Side-chain choices for a minibinder against an MmcQ/YjbR family DNA-binding protein

This site on the MmcQ/YjbR family DNA-binding protein posed a problem of mixed chemistry. Aromatic rings lay near arginines in one region, while in another, helices interspersed acidic side chains with aliphatic ones. A binder had to cover nonpolar surface while leaving the nearby charges with either water or a partner.

The target sequence was: MATWGEVARIVGELALTSEPSPHDWRVGKKLLAWERPLRPSEREELARNGSQPPEGDILGVRVSDEGVKFALIDDDPGTYFTTPHFDGYPAVLVNLASISARDLEELITEAWLTQAPRKLVQEFLADSR

The starting minibinder, 63 residues long, was: PDDPDESPAERSVRRAMAGEEEDEDEDLSNPYHPESPATYLLRIRRFGENSMMGRILLKVLLQ

Here is the predicted structure of the unmutated complex.
């Protein structure tokens, strides 16, 4: 189980990040992660299909491509999901009540690696600790 | 008029899907390298291939 405080902590440890609005995290100008509650129509669709809509908080997180999005969902569909609204947009929705703090840190770090300026990413990956 | 429920983040999503943000400053946001095989391998090494994210990236790379 992860919290908004943990999201903020993890993001704050990465370079060039900011929170210009509550629960809206950026690296430079690029959207990194954000609070994304389900729209009423999306909750109705999940319920109609026999799924239980998530009861808790939902985090949107950028990913490098649709392949990563679907691999995450396949690996843990109780934690990672999407809606038709995000078809073609490389991001995944996360049930915060279900994700571990370790997995959250990895997910946000990966999001940063995909959105941050190339020089910062190269420095990070070049054994910057 | 603005959508009263549209957050700044959702506005960014909508603009990106409409192709409106691809003209912005690329020296701070150069995304095309995240999809290269070399960049995948570096990220897998960074996370470790037994970590959650390392396993996911490796699975995608080997498709």
């Amino acid at each position: 189980m992860a919290t908004w405080g943990e999201v903020a902590r993890i993001v704050g440890e990465l370079a060039l990040t900011s929170e210009p609005s509550p629960h809206d995290w950026r690296v430079g100008k690029k959207l990194l992660a954000w609070e994304r509650p389900l729209r009423p129509s999306e909750r109705e669709e999940l319920a109609r299909n026999g799924s239980q809509p998530p009861e808790g908080d939902i985090l949107g997180v950028r990913v490098s491509d649709e392949g990563v999005k679907f691999a995450l969902i396949d690996d843990d569909p109780g934690t990672y999901f999407t809606t038709p609204h995000f078809d073609g947009y490389p991001a995944v929705l996360v049930n915060l009540a279900s994700i571990s703090a370790r997995d959250l840190e990895e997910l946000i770090t990966e999001a940063w690696l995909t959105q941050a300026p190339r020089k910062l990413v190269q420095e990070f990956l070049a054994d910057s600790r | 008029p603005d959508d009263p429920d549209e957050s700044p983040a959702e506005r960014s999503v909508r603009r990106a899907m409409a192709g409106e943000e691809e003209d912005e400053d690329e020296d701070l946001s150069n995304p095309y390298h995240p999809e290269s095989p070399a960049t995948y391998l570096l990220r897998i090494r960074r996370f470790g291939e037994n970590s959650m994210m390392g396993r996911i990236l490796l699975k995608v790379l080997l498709q």

All structures and binding effects described here were computed, not measured.

In the starting model, binder helix 1 lay against target L31, W34, F86 and Y89. Helices 2 and 3 met the target helices bearing V68 and E110, with helix 2 also reaching target L125. Each design made one replacement in the incumbent, the best binder up to that point, and was compared with it.

1. V60M, in helix 3, left predicted binding about the same. Valine had rested against target G67 and V68, and methionine covered the same pair, so its longer, more flexible chain found no new partner. The starting binder remained the incumbent.

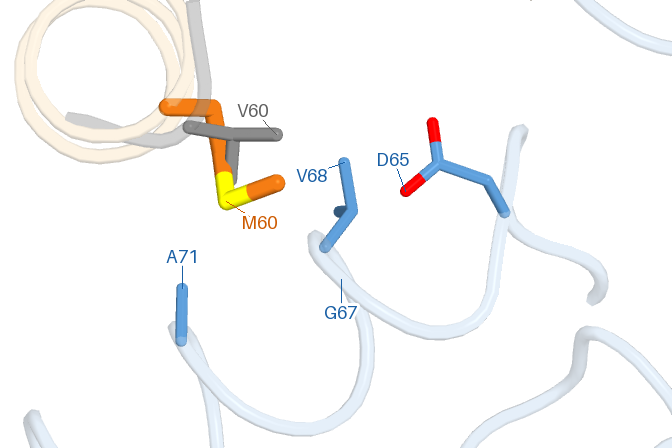
V60M is shown with the old side chain in gray, the new one in orange, and target D65, G67, V68 and A71 in blue. Here and below, any dashes link polar atoms that lie close in one sampled model; only those that persist from model to model count as bonds in the text.

2. With E10P in helix 1, the design was predicted to bind more weakly. Glutamate had hydrogen-bonded to target W34 and H85 and formed salt bridges with target R36 and R39. Proline made no lasting contact, the binder shifted, and binder S12 lost its hold on target R26 and L31. Losing the polar network probably mattered, and proline, which lacks a backbone NH, may also have disturbed the helix.

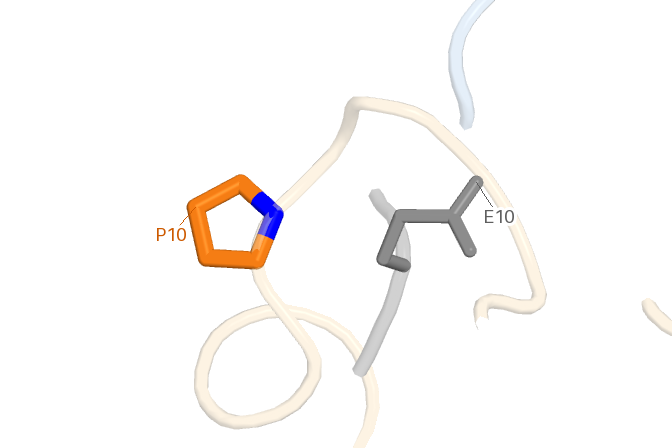
E10P is shown with the old binder overlaid on the new pose and no target residue near enough to draw.

3. R43T, in helix 2, came out level by the score. Arginine had made a salt bridge to target E110 and a hydrogen bond to target S64, while lying along target L113 and L125. Threonine kept only the L113 contact. Binder Y40 picked up a hydrogen bond to target S64, which may have offset part of the loss. The replacement was not kept.

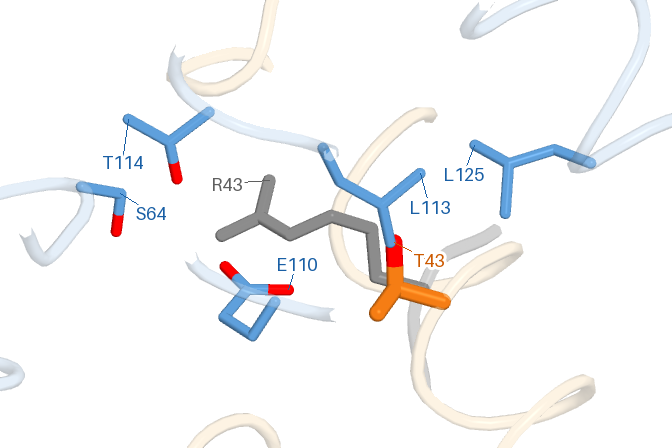
R43T appears among target S64, E110, L113, T114 and L125.

4. The helix 3 replacement L57V was inferior by the score. Leucine had leaned on target E110, whose side chain offers methylene groups as well as charge. The shorter valine scarcely reached it, and other contacts lapsed, including that of binder V60 with target G67. Reduced reach was a plausible cause, as was the poorer fit of a beta-branched residue in a helix.

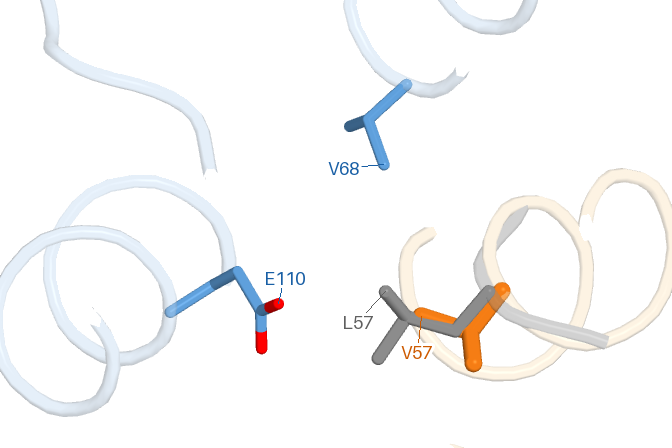
L57V is drawn beside target V68 and E110.

5. F47K, in helix 2, was predicted to bind more weakly. The phenyl ring had spread across target E106, T109, E110 and L113, whereas lysine offered only a hydrogen bond to the backbone of target E106. Binder Y40 and R43 also lost their hydrogen bonds to the target. Despite its acidic residues, this patch seemed to suit broad nonpolar cover better than a positive charge.

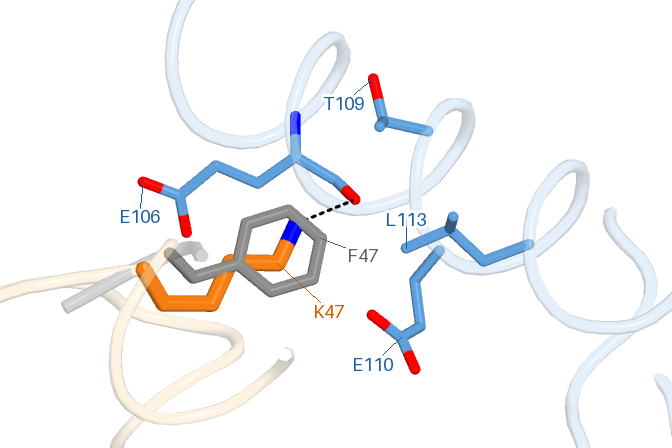
F47K faces target E106, T109, E110 and L113.

6. Predicted binding hardly changed with A9R in helix 1. Alanine had nestled against target L31 and W34 and made a backbone hydrogen bond to target D24. Arginine instead bonded to the backbone of target P22 and paired with target E35. Next door, binder E10 lost its links to target W34, R36 and H85, so gains and losses may have cancelled. Alanine stayed.

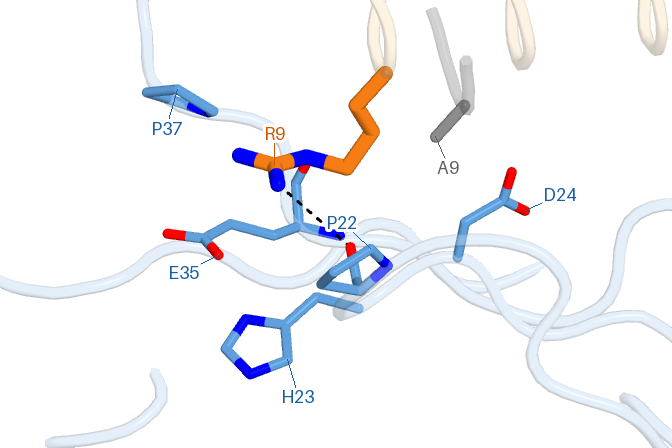
A9R is shown near target P22, D24 and E35, with the old binder superimposed on the new pose.

7. V13L, also in helix 1, was neither superior nor inferior by the score. Leucine retained valine's contacts with target W34, F86 and Y89 and added target L31, P90 and A91. However, binder E10 lost its hydrogen bond to target W34, and binder S12 came away from target L31. The extra bulk apparently came at its neighbors' expense, and the incumbent stood.

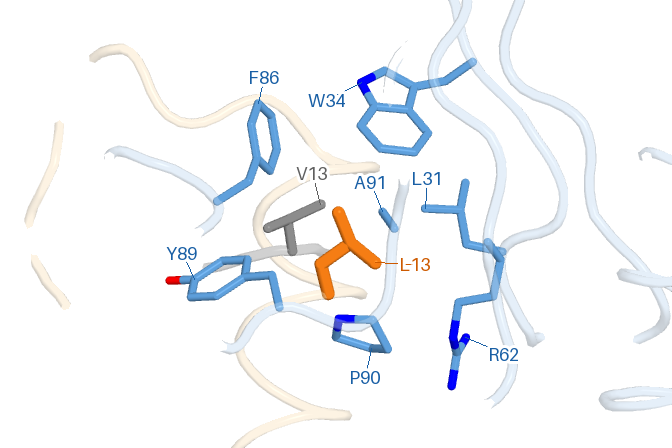
V13L sits among target L31, W34, F86, Y89, P90 and A91.

8. M52N, in helix 3, was predicted to bind about as tightly as the incumbent. Methionine had touched target D103 and used its backbone to hydrogen-bond to target E106. Asparagine stayed against D103 and bonded to it instead. The position seemed to accept a polar side chain without profiting from it, and methionine was retained.

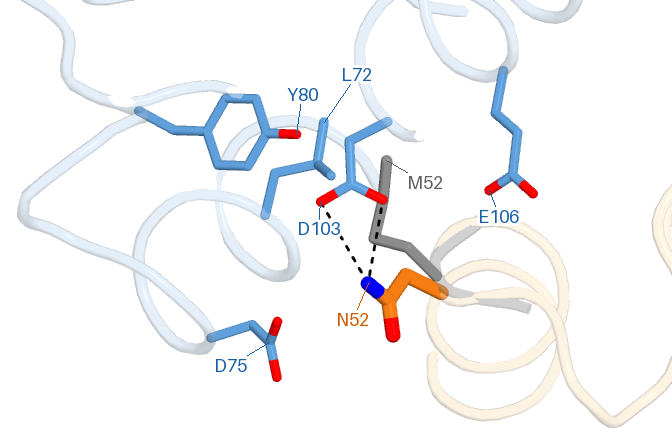
M52N is pictured with target L72, D75, Y80, D103 and E106.

9. R46A, in helix 2, was predicted to bind more tightly. Arginine had lain against target F124 and L125 without forming a salt bridge to the target, and alanine only grazed target L125 and S128. Elsewhere, binder Y32 gained contact with target Q122, while binder R43 packed less closely on target E110. Removing a flexible, charged chain from nonpolar surface may have helped, as may alanine's preference for helices. This design became the incumbent.

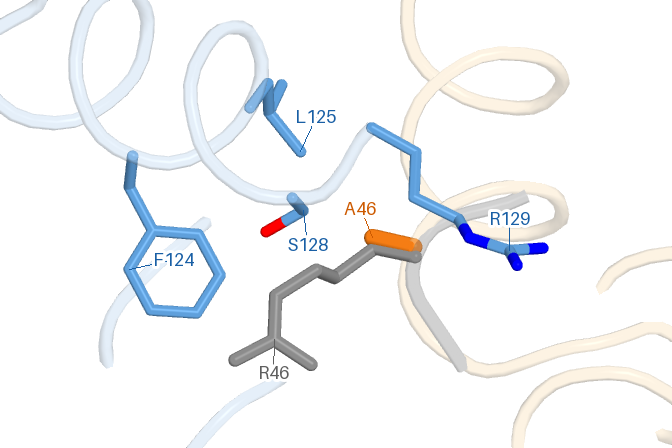
R46A lies beside target F124, L125, S128 and R129.

10. Added to R46A, the helix 2 replacement R45Q made no real difference by the score. Arginine and glutamine each just brushed target R129, consistent with a peripheral position where positive charge was dispensable. It was not carried forward.

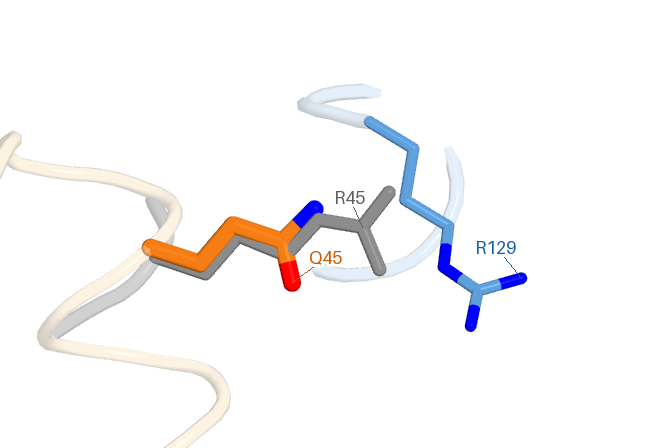
R45Q is shown next to target R129.

11. M17W, in helix 1, was predicted to bind far more weakly. Tryptophan met target Y89 just as methionine had, but binder A9 lost contact with target L31, and binder E10 lost its hydrogen bonds to target W34 and H85. The rigid indole may have nudged the helix out of place, with consequences two turns away.

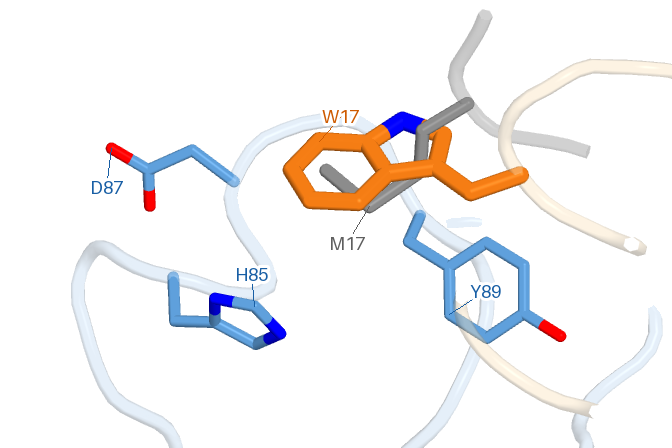
M17W appears with target H85, D87 and Y89.

12. The helix 2 replacement R43K roughly tied with the incumbent by the score. Lysine preserved the salt bridge to target E110 and the contact with target L113, but gave up target S64 and L125. Together with the earlier threonine result, this suggested that arginine's many contacts brought little net advantage. The incumbent was unchanged.

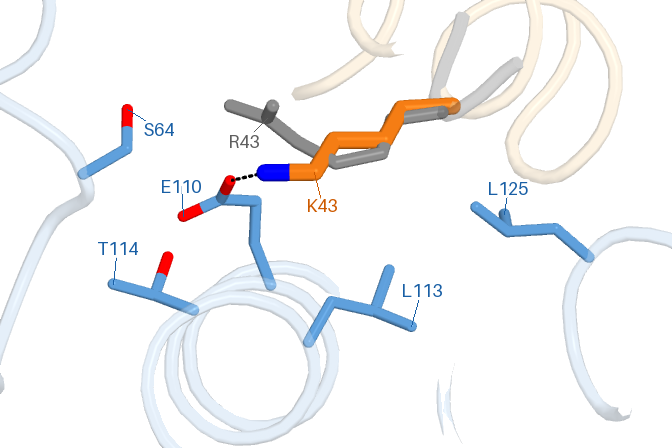
R43K is drawn with target S64, E110, L113, T114 and L125.

13. F47R, in helix 2, was far inferior by the score. Arginine touched target E106, bonded to its backbone and formed a salt bridge with target E110, yet abandoned the ring's contacts with target T109 and L113. As with lysine, new polar interactions apparently could not repay the lost nonpolar cover. A salt bridge must first pay for stripping water from both charges.

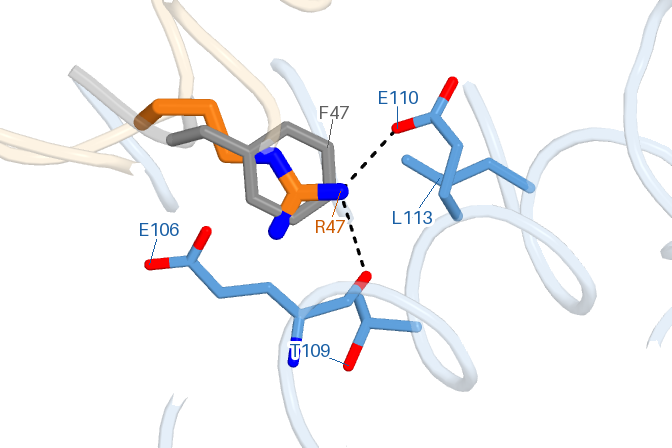
F47R is set against target E106, T109, E110 and L113.

14. D23M, in the loop after helix 1, left predicted binding essentially unchanged. Aspartate had skimmed target K30, and methionine skimmed target R118 instead. Binder E21 gained contact with target K30, and binder D27 with target R118, suggesting a loop that could rearrange with little gain or cost. Aspartate was kept.

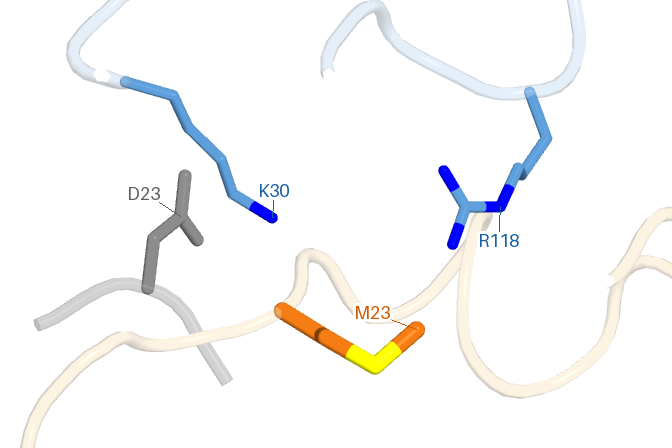
D23M is shown with target K30 and R118, the old binder laid over the new pose.

15. E10F, in helix 1, was inferior by the score. Phenylalanine rested on target H85 but could not reproduce glutamate's hydrogen bonds or its salt bridges to target R36 and R39. Binder V13 also lost contact with target F86. Since both proline and phenylalanine fell short, the missing carboxylate was the likeliest shared cause.

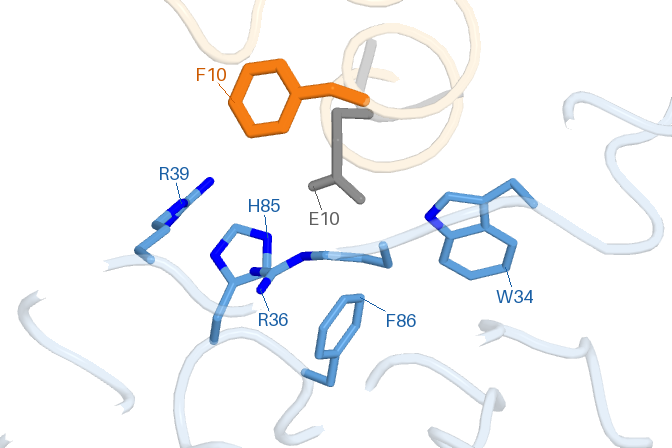
E10F is surrounded by target W34, R36, R39, H85 and F86.

16. With R45K in helix 2, the binder was predicted to bind more weakly. The faint contact with target R129 disappeared and binder Y32 lost target Q122, although binder R43 and M52 gained packing. These small changes did not clearly explain why lysine did worse when glutamine had been tolerated.

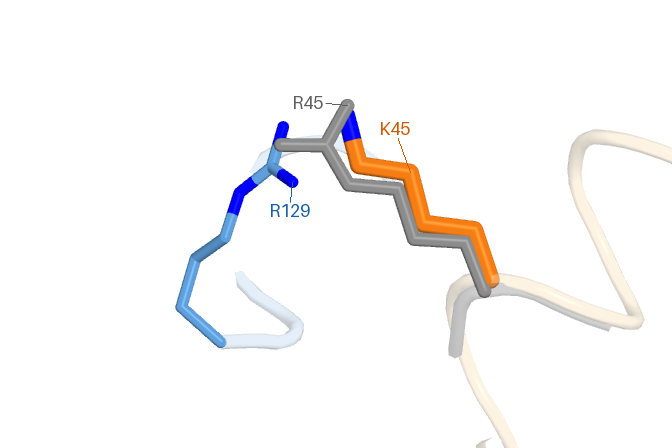
R45K is pictured near target R129.

17. The helix 3 replacement I56W gave a design predicted to bind much more weakly. Isoleucine had fitted against target A71, L72 and D75. Tryptophan lost L72, and neighboring binder R55 lost its salt bridge to target D75. The ring was probably too bulky for this meeting of helices, and new contacts from binder M52 did not compensate.

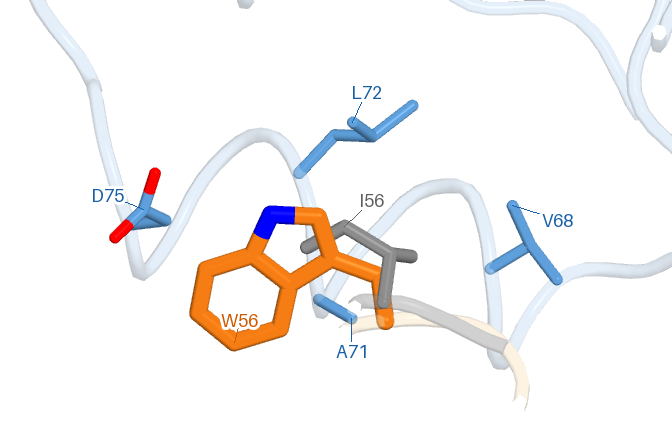
I56W faces target V68, A71, L72 and D75.

18. Y32I, in the loop before helix 2, proved inferior by the score. Tyrosine had lain across target V121, Q122 and L125, whereas isoleucine made only a backbone hydrogen bond to target R118. A long, flat ring seemed better able to span this helical surface than a compact, branched chain.

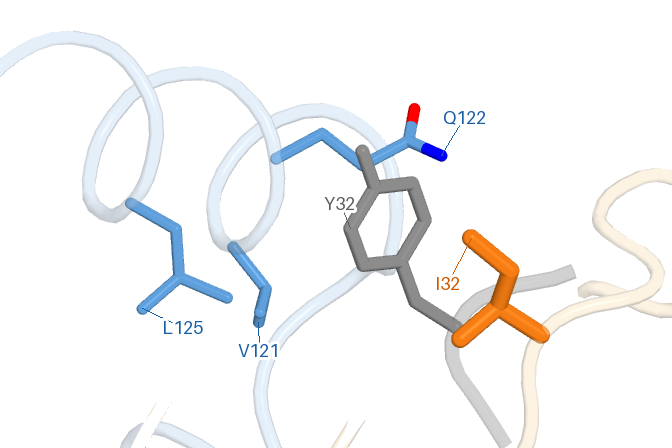
Y32I appears alongside target V121, Q122 and L125.

19. T39G, in helix 2, was superior by the score. Neither threonine nor glycine made a persistent contact with the target. Binder R43 regained its packing on target E110, while binder E35 came near target D65, a normally unfavorable pairing of like charges. Glycine may have let the backbone settle differently, but the contacts left the gain unexplained. This design became the incumbent.

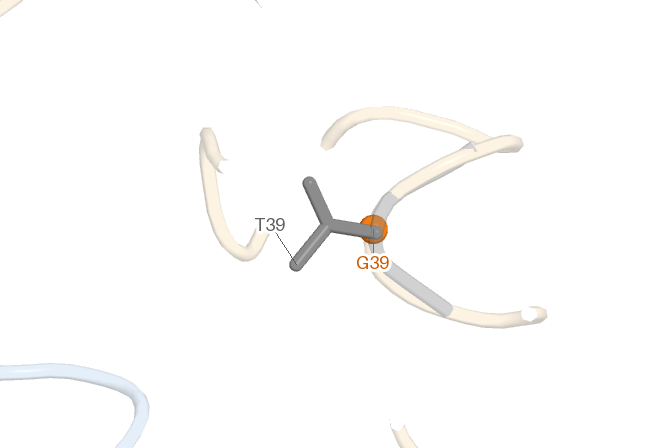
T39G is shown with no target residue close enough to include.

The best design overall was R46A/T39G, which was predicted to bind far more tightly than the starting binder and had a confidently modelled interface.

Its sequence was: PDDPDESPAERSVRRAMAGEEEDEDEDLSNPYHPESPAGYLLRIRAFGENSMMGRILLKVLLQ

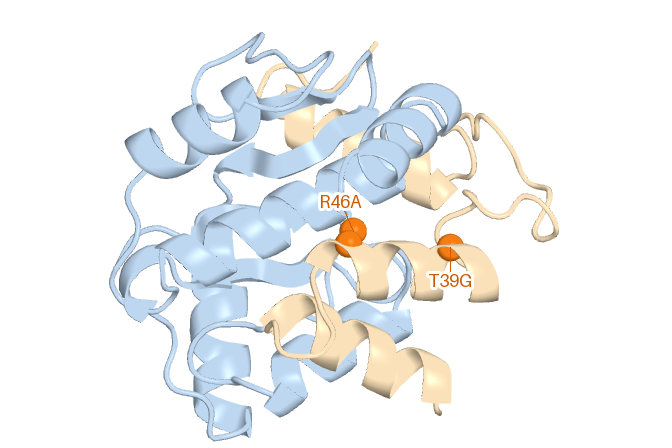
The whole final complex has the target in pale blue and the binder in pale orange, with R46A/T39G marked by orange spheres.

For this target, the predictions favored a carboxylate at binder position 10, facing target W34, R36, R39 and H85, with moderately sized nonpolar side chains at binder positions 13 and 17 against the aromatic patch. On the target's helices, they favored aromatic cover from binder F47 and Y32 and aliphatic packing from binder I56 and L57. Small residues were preferred at binder positions 39 and 46, although neither made much direct contact. Binder positions 9, 13, 23, 43, 52 and 60 tolerated the alternatives tried, without benefit.

The predictions argued against removing the binder's acid at 10, putting tryptophan at 17 or 56, shortening the leucine at 57, giving up the ring at 32 or, for unclear reasons, placing lysine at 45. They also disfavored trading the ring at 47 for a positive charge: even between two target glutamates, the modelled preference was for a nonpolar side chain that fitted the surface.